The binder, an antibody Fv, covers a surface of a DUF5615 domain-containing protein from the Bacteroidota/Chlorobiota group. That surface has two main parts: a largely nonpolar helix face, and a neighbouring stretch of loop and short helix rich in polar and charged side chains. All structures and binding effects described here come from computation, and none has been measured in a laboratory.

Target sequence: MKILLDENLPKKLKADFGTEHEVKTVRDMGWLGKKNGEILGLIVFNGFDYFVTIDKNLRFQQNLDRIELKIFLLLAKNNRRETLQVLVEKIKERIQEGNLQKLNEIS

Starting design: VH: QVQLQESGAEVMKPGASVKISCKATGYTITEGLIEWVKQRPGHGLEWIGEINVGFDYIYYNEKFKGKATFTADTSSNTAYMQLSSLTSEDSAVYYCARIKDGTTYWGQGTTLTVSS VL: DIELTQSPATLSVTPGDSVSLSCRASQSVYTLLHWYQQKSHESPRLLIKYASKLMSGIPSRFSGSGSGTDFTLSINSVETEDFGMYFCQQVLSYPFTFGGGTKLEIK

Co-folded model of the target and the binder:
């Protein structure tokens, strides 16, 4: 599975997904500063399956049924790696279970 | 298999209102969104707007604000579009379509004739 | 509103000809463009999503290309069942406008 991490997430969080998934950040892709519409088009072109964010002001919600992307929204106190690592393990379990919605809240 | 069954053709007088139904089978209308599209003879397709029951939102094309109203009834698995203050410009075929993961599933269309 | 201009308005061909239909957007829609076919007295049918992804059950003689503002639907060796109207739609931003259509007709 191909996973995109939102720009506000710590870069080291990539390693917490292990090797089963291809994980990229918005920074890895060179997409910092691009508008939501630009990133959405690039997400579809690059074949990303999942978008992971902590931002409750969800990007792409108005387009979500028009694309194959699914979102994991991390419900956490802050965006520190130590806080988010536990939630990453829950994401991995949810992906393995395979019964996902378009938007999945992880807490 | 996903199917959308629209209500039958309508003949209406100017100034009246009409309510077109779009009954879904093969899925629950909370899964994906329903969009509505207008097609006049010899013209292209006009996007009227959408209703997303699962995410609880409606968006109208500015051109159709005040003209079209969307509702849904989850107990009957049916979406509706009401057109108000009908004029001859409202004579068209109206489609509902389900959008899920970028895939579009069209209803059969409802022909509306507004005769003066 | 994002305007989609389709050309030509009408394309008259003989079965066996190969054709290209154009859709031009007034601003970039990235790859968020769909192609539909509408035969006489039928509902539209999705042929291609995201500019180039051929839908299941659509013959391989159909293909799509382009990104940004310029898009092409190609039909390699037109068959008699291919005659009808072809529309593009952008799915980047509200309102999700359609092109005016190209009529493919028998010469």
């Amino acid at each position: 599975m191909k996973i995109l991490l939102d720009e506000n997430l710590p870069k080291k969080l990539k390693a917490d997904f292990g090797t089963e998934h291809e994980v990229k950040t918005v920074r890895d892709m060179g997409w910092l500063g691009k508008k939501n519409g630009e990133i959405l088009g690039l997400i579809v072109f690059n074949g990303f399956d999942y978008f992971v964010t902590i931002d409750k002001n969800l990007r792409f919600q108005q387009n979500l049924d028009r694309i194959e992307l699914k979102i994991f929204l991390l419900l956490a106190k802050n965006n520190r790696r130590e806080t988010l690592q536990v939630l990453v393990e829950k994401i991995k379990e949810r992906i393995q279970e395979g019964n996902l919605q378009k938007l999945n809240e992880i807490s | 298999q996903v199917q959308l069954q629209e209500s039958g053709a309508e003949v209406m007088k100017p100034g009246a209102s009409v309510k077109i139904s779009c009954k879904a089978t093969g899925y629950t209308i909370t899964e994906g969104l329903i969009e509505w599209v207008k097609q006049r003879p010899g013209h292209g397709l006009e996007w009227i707007g959408e209703i997303n029951v699962g995410f609880d939102y409606i968006y109208y094309n500015e051109k159709f604000k005040g003209k079209a109203t969307f509702t849904a009834d989850t107990s009957s698995n049916t979406a509706y579009m009401q057109l108000s203050s009908l004029t001859s410009e409202d004579s068209a075929v109206y489609y509902c379509a389900r959008i899920k993961d970028g895939t579009t599933y069209w209803g059969q269309g409802t022909t509306l004739t507004v005769s003066s | 509103d994002i305007e989609l201009t389709q050309s030509p308005a009408t394309l008259s061909v003989t079965p066996g000809d190969s054709v290209s239909l154009s859709c031009r957007a007034s601003q970039s829609v990235y790859t968020l463009l769909h192609w539909y076919q509408q035969k006489s007295h039928e509902s539209p049918r999705l042929l291609i999503k995201y500019a180039s992804k051929l839908m299941s059950g659509i013959p391989s003689r159909f293909s799509g290309s382009g990104s940004g503002t310029d898009f092409t639907l190609s039909i390699n060796s037109v068959e008699t069942e291919d005659f009808g109207m072809y529309f593009c739609q952008q799915v980047l931003s509200y309102p999700f406008t359609f092109g005016g259509g190209t009529k493919l007709e028998i010469k």

Numbering runs sequentially along each chain and follows no antibody scheme. Binder residues carry the label VH or VL, and residues without one belong to the target.

At the start, VL covers the helix face from Gly37 to Phe45, while both chains meet the stretch from Gln62 to Glu68. Arg66 forms salt bridges with VH Glu35 and VH Glu50, and Glu68 with VL Lys49 and VL Lys53. Each trial makes a mutation in the parent sequence, meaning the best design so far, and is judged against it.

## Trial 1: VH position 52

Changing VH Asn52 to Arg in CDR-H2 is predicted to diminish binding. The asparagine hydrogen bonds to Asp65, and the arginine replaces that bond with a salt bridge. Elsewhere, VL Tyr50 gains a hydrogen bond to the Ile67 backbone and VL Leu32 loses touch with Val44. These distant changes suggest that fitting in the long side chain shifts the binder, which may cost more than the charge pair returns.

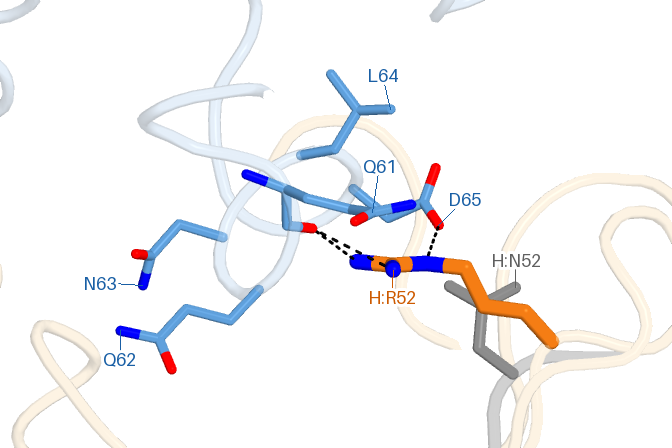
VH Asn52 to Arg beside target residues Gln61 to Asp65, with the old side chain gray, the new one orange and the target's residues blue. The close-ups each come from a single predicted structure, whose polar contacts are dashed; only those that persist from model to model count as bonds in the text.

## Trial 2: VH position 55

The mutation of VH Phe55 to Met, also in CDR-H2, is predicted to be neutral. The ring rests against Leu64, Lys102 and Leu103, whereas methionine keeps Leu64 and trades the others for Gln61. A flexible hydrophobic side chain apparently serves as well as an aromatic one. With nothing gained, the parent sequence keeps phenylalanine.

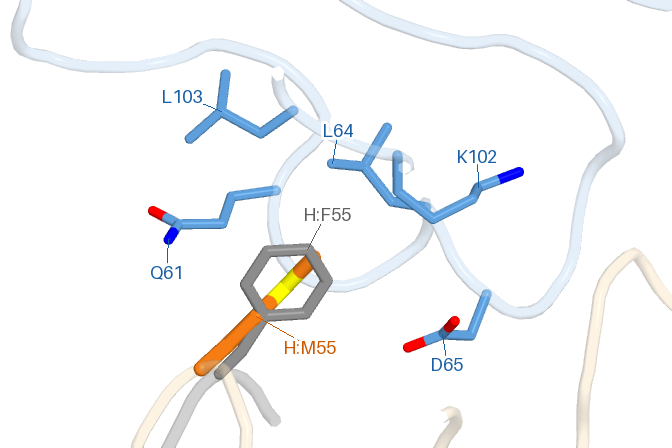
VH Phe55 to Met, shown with Gln61, Leu64, Asp65, Lys102 and Leu103.

## Trial 3: VL position 92

With VL Leu92 changed to Phe in CDR-L3, predicted binding is much weaker. Leucine lies against Gly37 while its backbone hydrogen bonds to Asn63. The mutant cannot be placed on the target with confidence, so its contacts are unknown. Glycine lets a partner come very close to a helix, and a rigid ring may be too bulky for that approach.

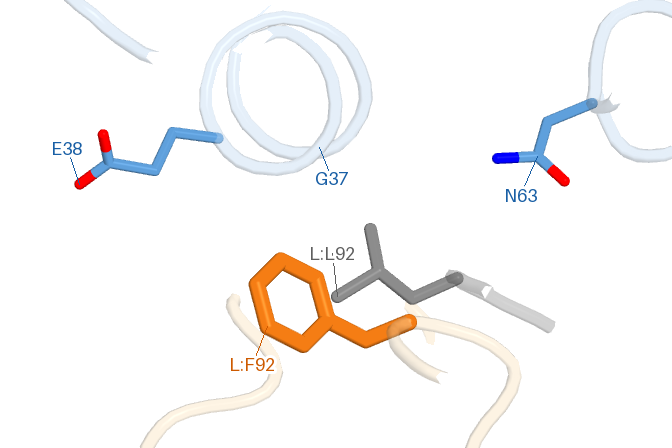
VL Leu92 to Phe near Gly37, Glu38 and Asn63.

## Trial 4: VL position 91

Mutating the adjacent VL Val91 to Lys is predicted to be strongly deleterious. Valine contributes a backbone hydrogen bond to Asn63, and the lysine variant yields no reliable bound structure. The position is close to Arg66, so a plausible explanation is that lysine brings both excess length and a like charge into a confined space.

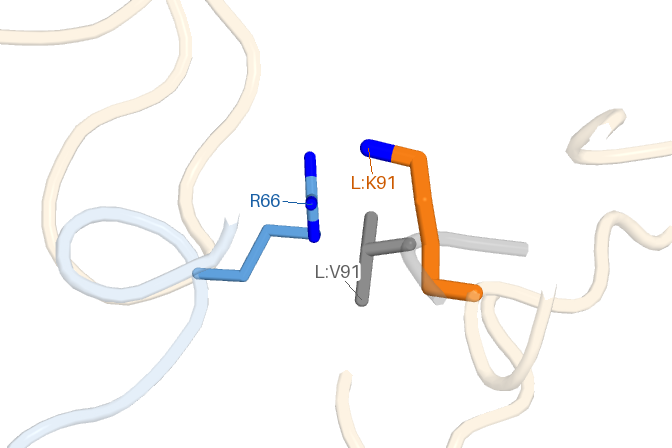
VL Val91 to Lys, with the target's Arg66.

## Trial 5: VL position 50

The design that takes VL Tyr50 to Asp in CDR-L2 underperforms in silico. Tyrosine lies across Val44 and Ile67 and hydrogen bonds to the Arg66 backbone. Aspartate retains only the Val44 contact. Beyond those losses, it puts a negative charge beside nonpolar residues and near Glu68, which is probably unfavorable on both counts.

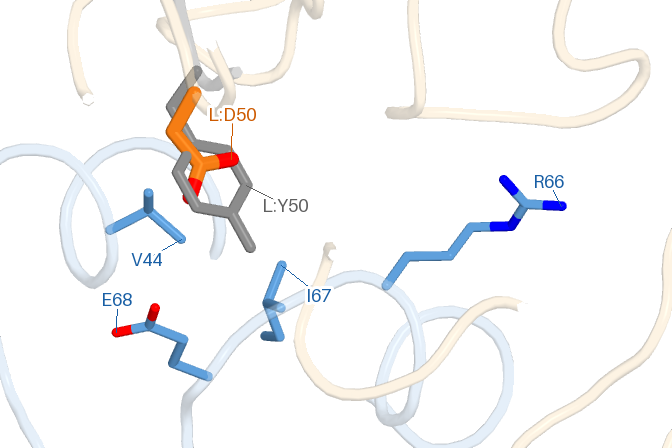
VL Tyr50 to Asp among Val44, Arg66, Ile67 and Glu68.

## Trial 6: VH position 102

Changing VH Gly102 to Ser in CDR-H3 is predicted to diminish binding sharply. The glycine pairs with Asp65 through a backbone-to-backbone hydrogen bond, as does its neighbour VH Asp101. No trustworthy model of the serine complex emerges. The main chains may lie too close to admit a side chain, or the loop may need a conformation that only glycine adopts easily.

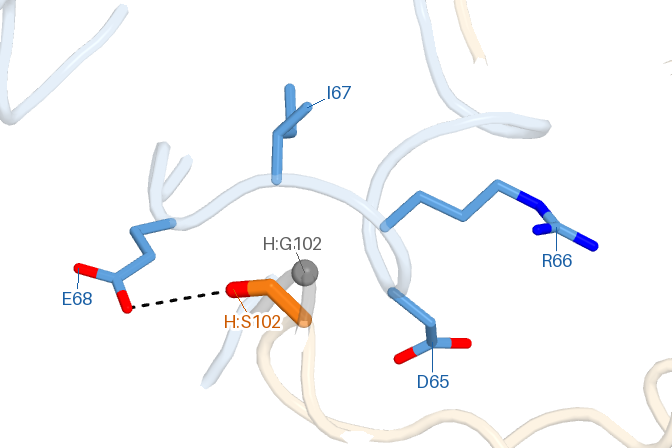
VH Gly102 to Ser alongside Asp65, Arg66, Ile67 and Glu68.

## Trial 7: VH position 57

A variant carrying VH Tyr57 to Ile in CDR-H2 is expected to be a weaker binder. Tyrosine only grazes Gln61 and Gln62, and isoleucine sits more firmly against both. VL Tyr50 also gains a hydrogen bond to the Ile67 backbone, but VH Asn52 loses its bond to Asp65. Closer packing is not enough here, perhaps because an aliphatic side chain offers little to polar glutamines and disturbs nearby contacts.

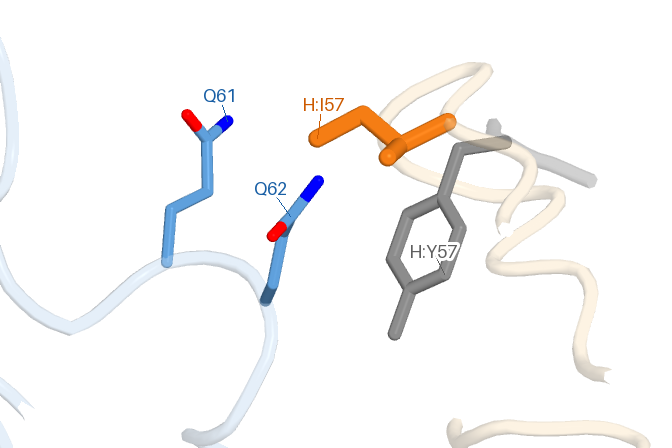
VH Tyr57 to Ile next to Gln61 and Gln62.

## Trial 8: VL position 50

Taking VL Tyr50 to Ile leaves predicted binding essentially unchanged. Like aspartate, isoleucine keeps Val44 while giving up Ile67 and the hydrogen bond to the Arg66 backbone. In this variant VL Val91 also comes into contact with Arg66. The comparison suggests that the tyrosine's hydrogen bond is dispensable, and that aspartate fares poorly mainly because of its charge and polarity. Tyrosine stays in the parent sequence.

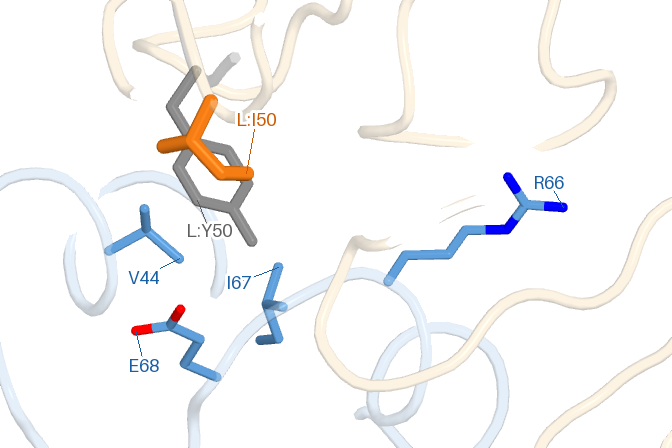
VL Tyr50 to Ile, shown with Val44, Arg66, Ile67 and Glu68.

## Trial 9: VL position 94

Predicted binding is weaker when VL Tyr94 is changed to His in CDR-L3. Both rings lean on Gln62, so the contacts do not explain the difference. The smaller, more polar histidine may simply cover the glutamine less well.

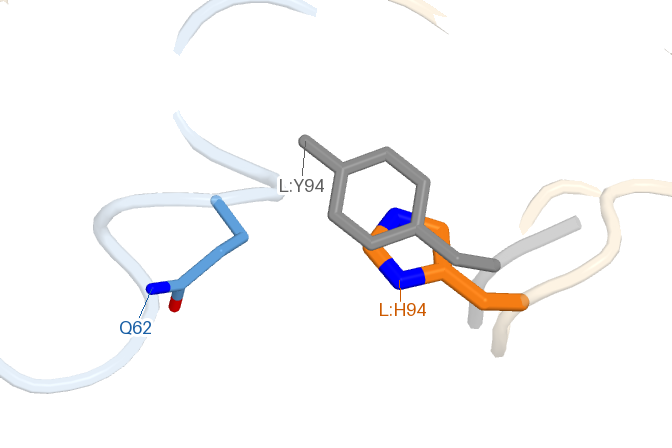
VL Tyr94 to His beside Gln62.

## Trial 10: VH position 99

Shortening VH Ile99 to Val in CDR-H3 is predicted to boost binding. Either side chain sits against Arg66, and the gains appear in CDR-H2: VH Phe55 reaches Gln61, and VH Tyr57 hydrogen bonds to the Gln62 backbone. Removing one carbon may let VH settle more closely on the target while preserving a nonpolar contact with the arginine. This design becomes the parent sequence.

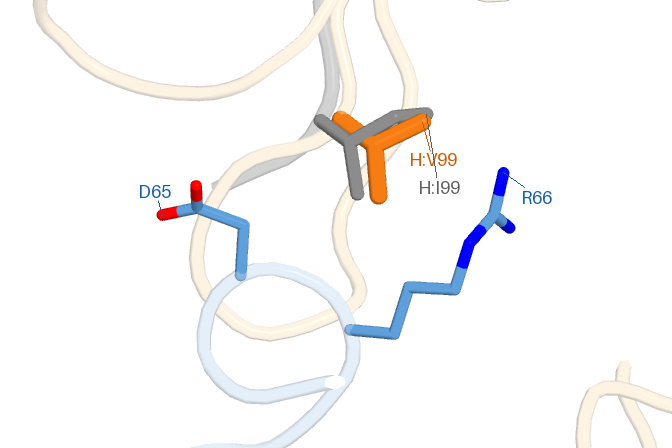
VH Ile99 to Val, with Asp65 and Arg66.

## Trial 11: VH position 57

Changing VH Tyr57 to Leu is predicted to be deleterious. In the current parent sequence, tyrosine both contacts Gln62 and hydrogen bonds to its backbone, whereas leucine touches only Gln61. VH Phe55 also loses Gln61, and VL Tyr30 loses its hydrogen bond to Glu38. Isoleucine underperforms in silico even before the Gln62 bond forms, so that bond is unlikely to be the whole explanation. The position seems to suit a polar aromatic better than a branched aliphatic residue.

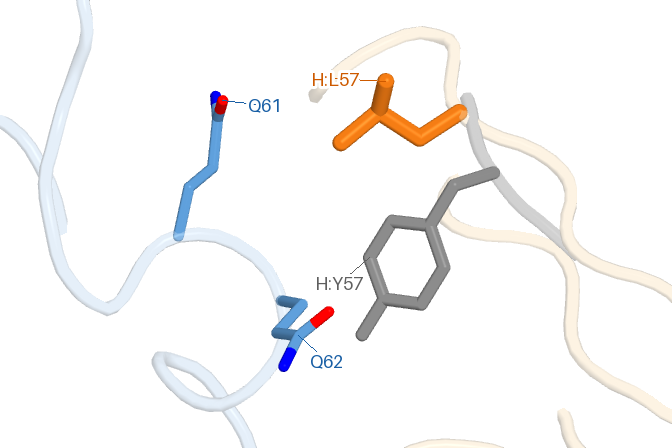
VH Tyr57 to Leu near Gln61 and Gln62.

## Trial 12: VH position 35

The mutant with VH Glu35 changed to Ser, in CDR-H1, underperforms in silico. The salt bridge to Arg66 becomes a neutral hydrogen bond, and VH Gly102 gains a main-chain hydrogen bond with the same arginine. These apparently do not make up for the missing carboxylate, as would be expected if the enclosed positive charge needs acidic partners.

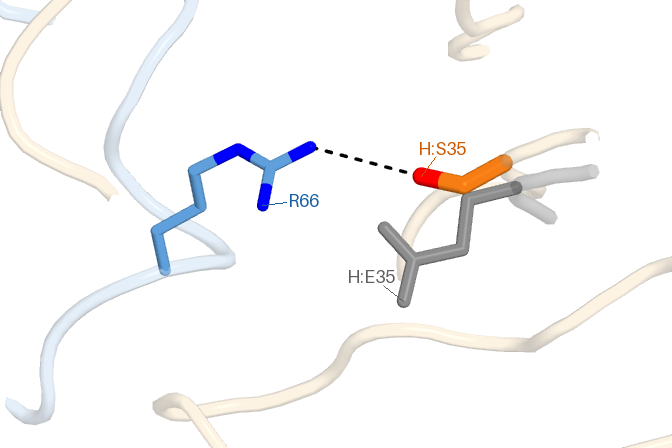
VH Glu35 to Ser, with the target's Arg66.

## Trial 13: VL position 92

Mutating VL Leu92 to Ile makes no appreciable difference to predicted binding. Both isomers rest on Gly37. Taken with the phenylalanine result, this suggests that the site tolerates different branching at the same size but not a larger ring. Leucine is retained.

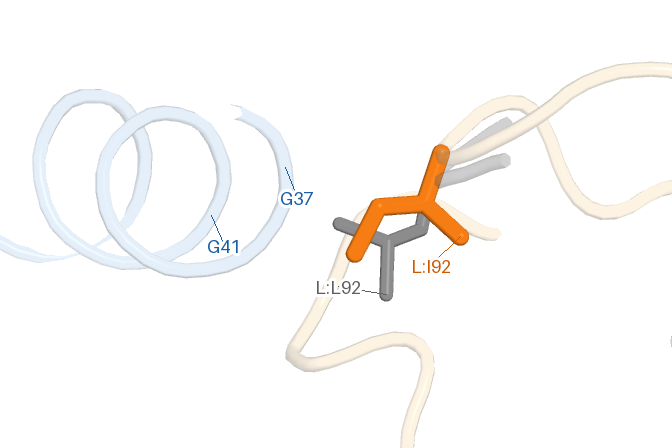
VL Leu92 to Ile beside Gly37 and Gly41.

## Trial 14: VL position 96

The design with VL Phe96 changed to Val in CDR-L3 is expected to be a stronger binder. Phenylalanine presses against Arg66, which valine scarcely reaches. VL Tyr94 gains a hydrogen bond to the Gln62 backbone and VH Lys100 comes against Lys102, while VL Tyr30 loses its bond to Glu38 and VL Leu32 leaves Gly41. This mixed exchange does not clearly explain the gain, though relief of crowding around Arg66 is a reasonable inference. The mutation joins VH Val99 in the parent sequence.

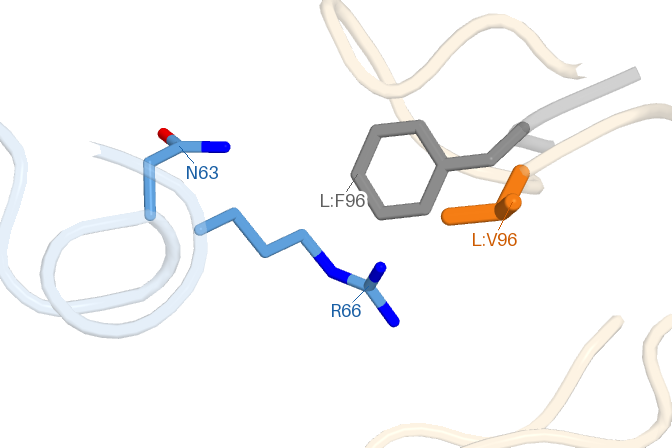
VL Phe96 to Val, shown with Asn63 and Arg66.

## Trial 15: VL position 32

Changing VL Leu32 to Met in CDR-L1 is predicted to be neutral. Leucine covers Leu40 and Val44, and methionine keeps both while extending to Ile67. The added contact may be offset by the cost of ordering a more flexible side chain. The parent sequence is unchanged.

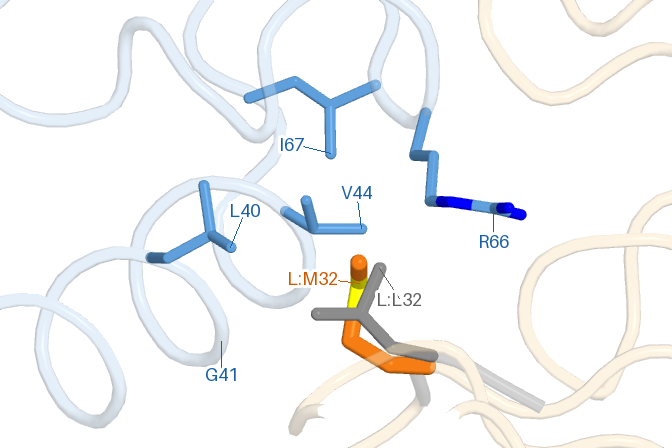
VL Leu32 to Met among Leu40, Gly41, Val44, Arg66 and Ile67.

## The resulting design

The best design carries two mutations, VH Ile99 to Val and VL Phe96 to Val. Its predicted binding is much stronger than that of the starting design, although confidence in the modelled interface is only moderate.

Final design: VH: QVQLQESGAEVMKPGASVKISCKATGYTITEGLIEWVKQRPGHGLEWIGEINVGFDYIYYNEKFKGKATFTADTSSNTAYMQLSSLTSEDSAVYYCARVKDGTTYWGQGTTLTVSS VL: DIELTQSPATLSVTPGDSVSLSCRASQSVYTLLHWYQQKSHESPRLLIKYASKLMSGIPSRFSGSGSGTDFTLSINSVETEDFGMYFCQQVLSYPVTFGGGTKLEIK

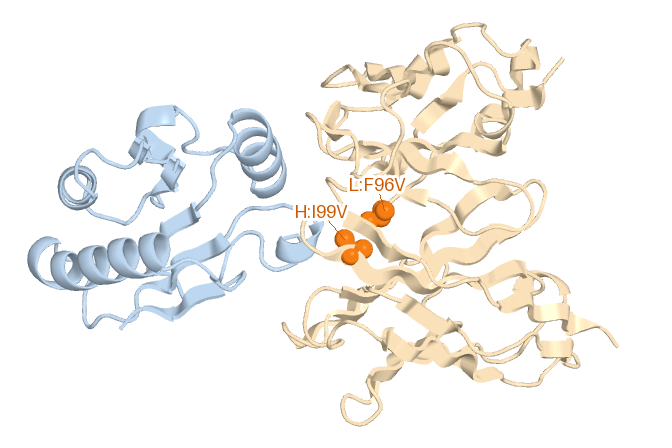
The whole final complex, with the target pale blue, the binder pale orange and the side chains that differ from the start as orange spheres.

## What this target wants

The predictions favor an acidic, uncrowded site for Arg66. VH Glu35 and VH Glu50 supply the charge, with valines nearby at VH 99, VL 91 and VL 96. Both predicted gains come from shrinking a hydrophobic neighbour of this arginine. Avoid replacing VH Glu35 with serine or placing lysine at VL 91.

Along the adjoining stretch, the models favor VH Gly102 and VH Asn52 at Asp65, and tyrosines at VH 57 and VL 94 for Gln62. Serine at VH 102, arginine at VH 52, aliphatic residues at VH 57 and histidine at VL 94 are all predicted to weaken binding. The salt bridges from VL Lys49 and VL Lys53 to Glu68, and from VH Asp101 to Lys102, persist in the final model but are untested by mutation.

The nonpolar surfaces allow more latitude. The predictions accept Phe or Met at VH 55 against Leu64, Leu or Met at VL 32 against Leu40 and Val44, Tyr or Ile at VL 50 against Val44, and Leu or Ile at VL 92 against Gly37. They favor keeping these positions uncharged and closely fitted, with no aspartate at VL 50 and no bulky ring at VL 92.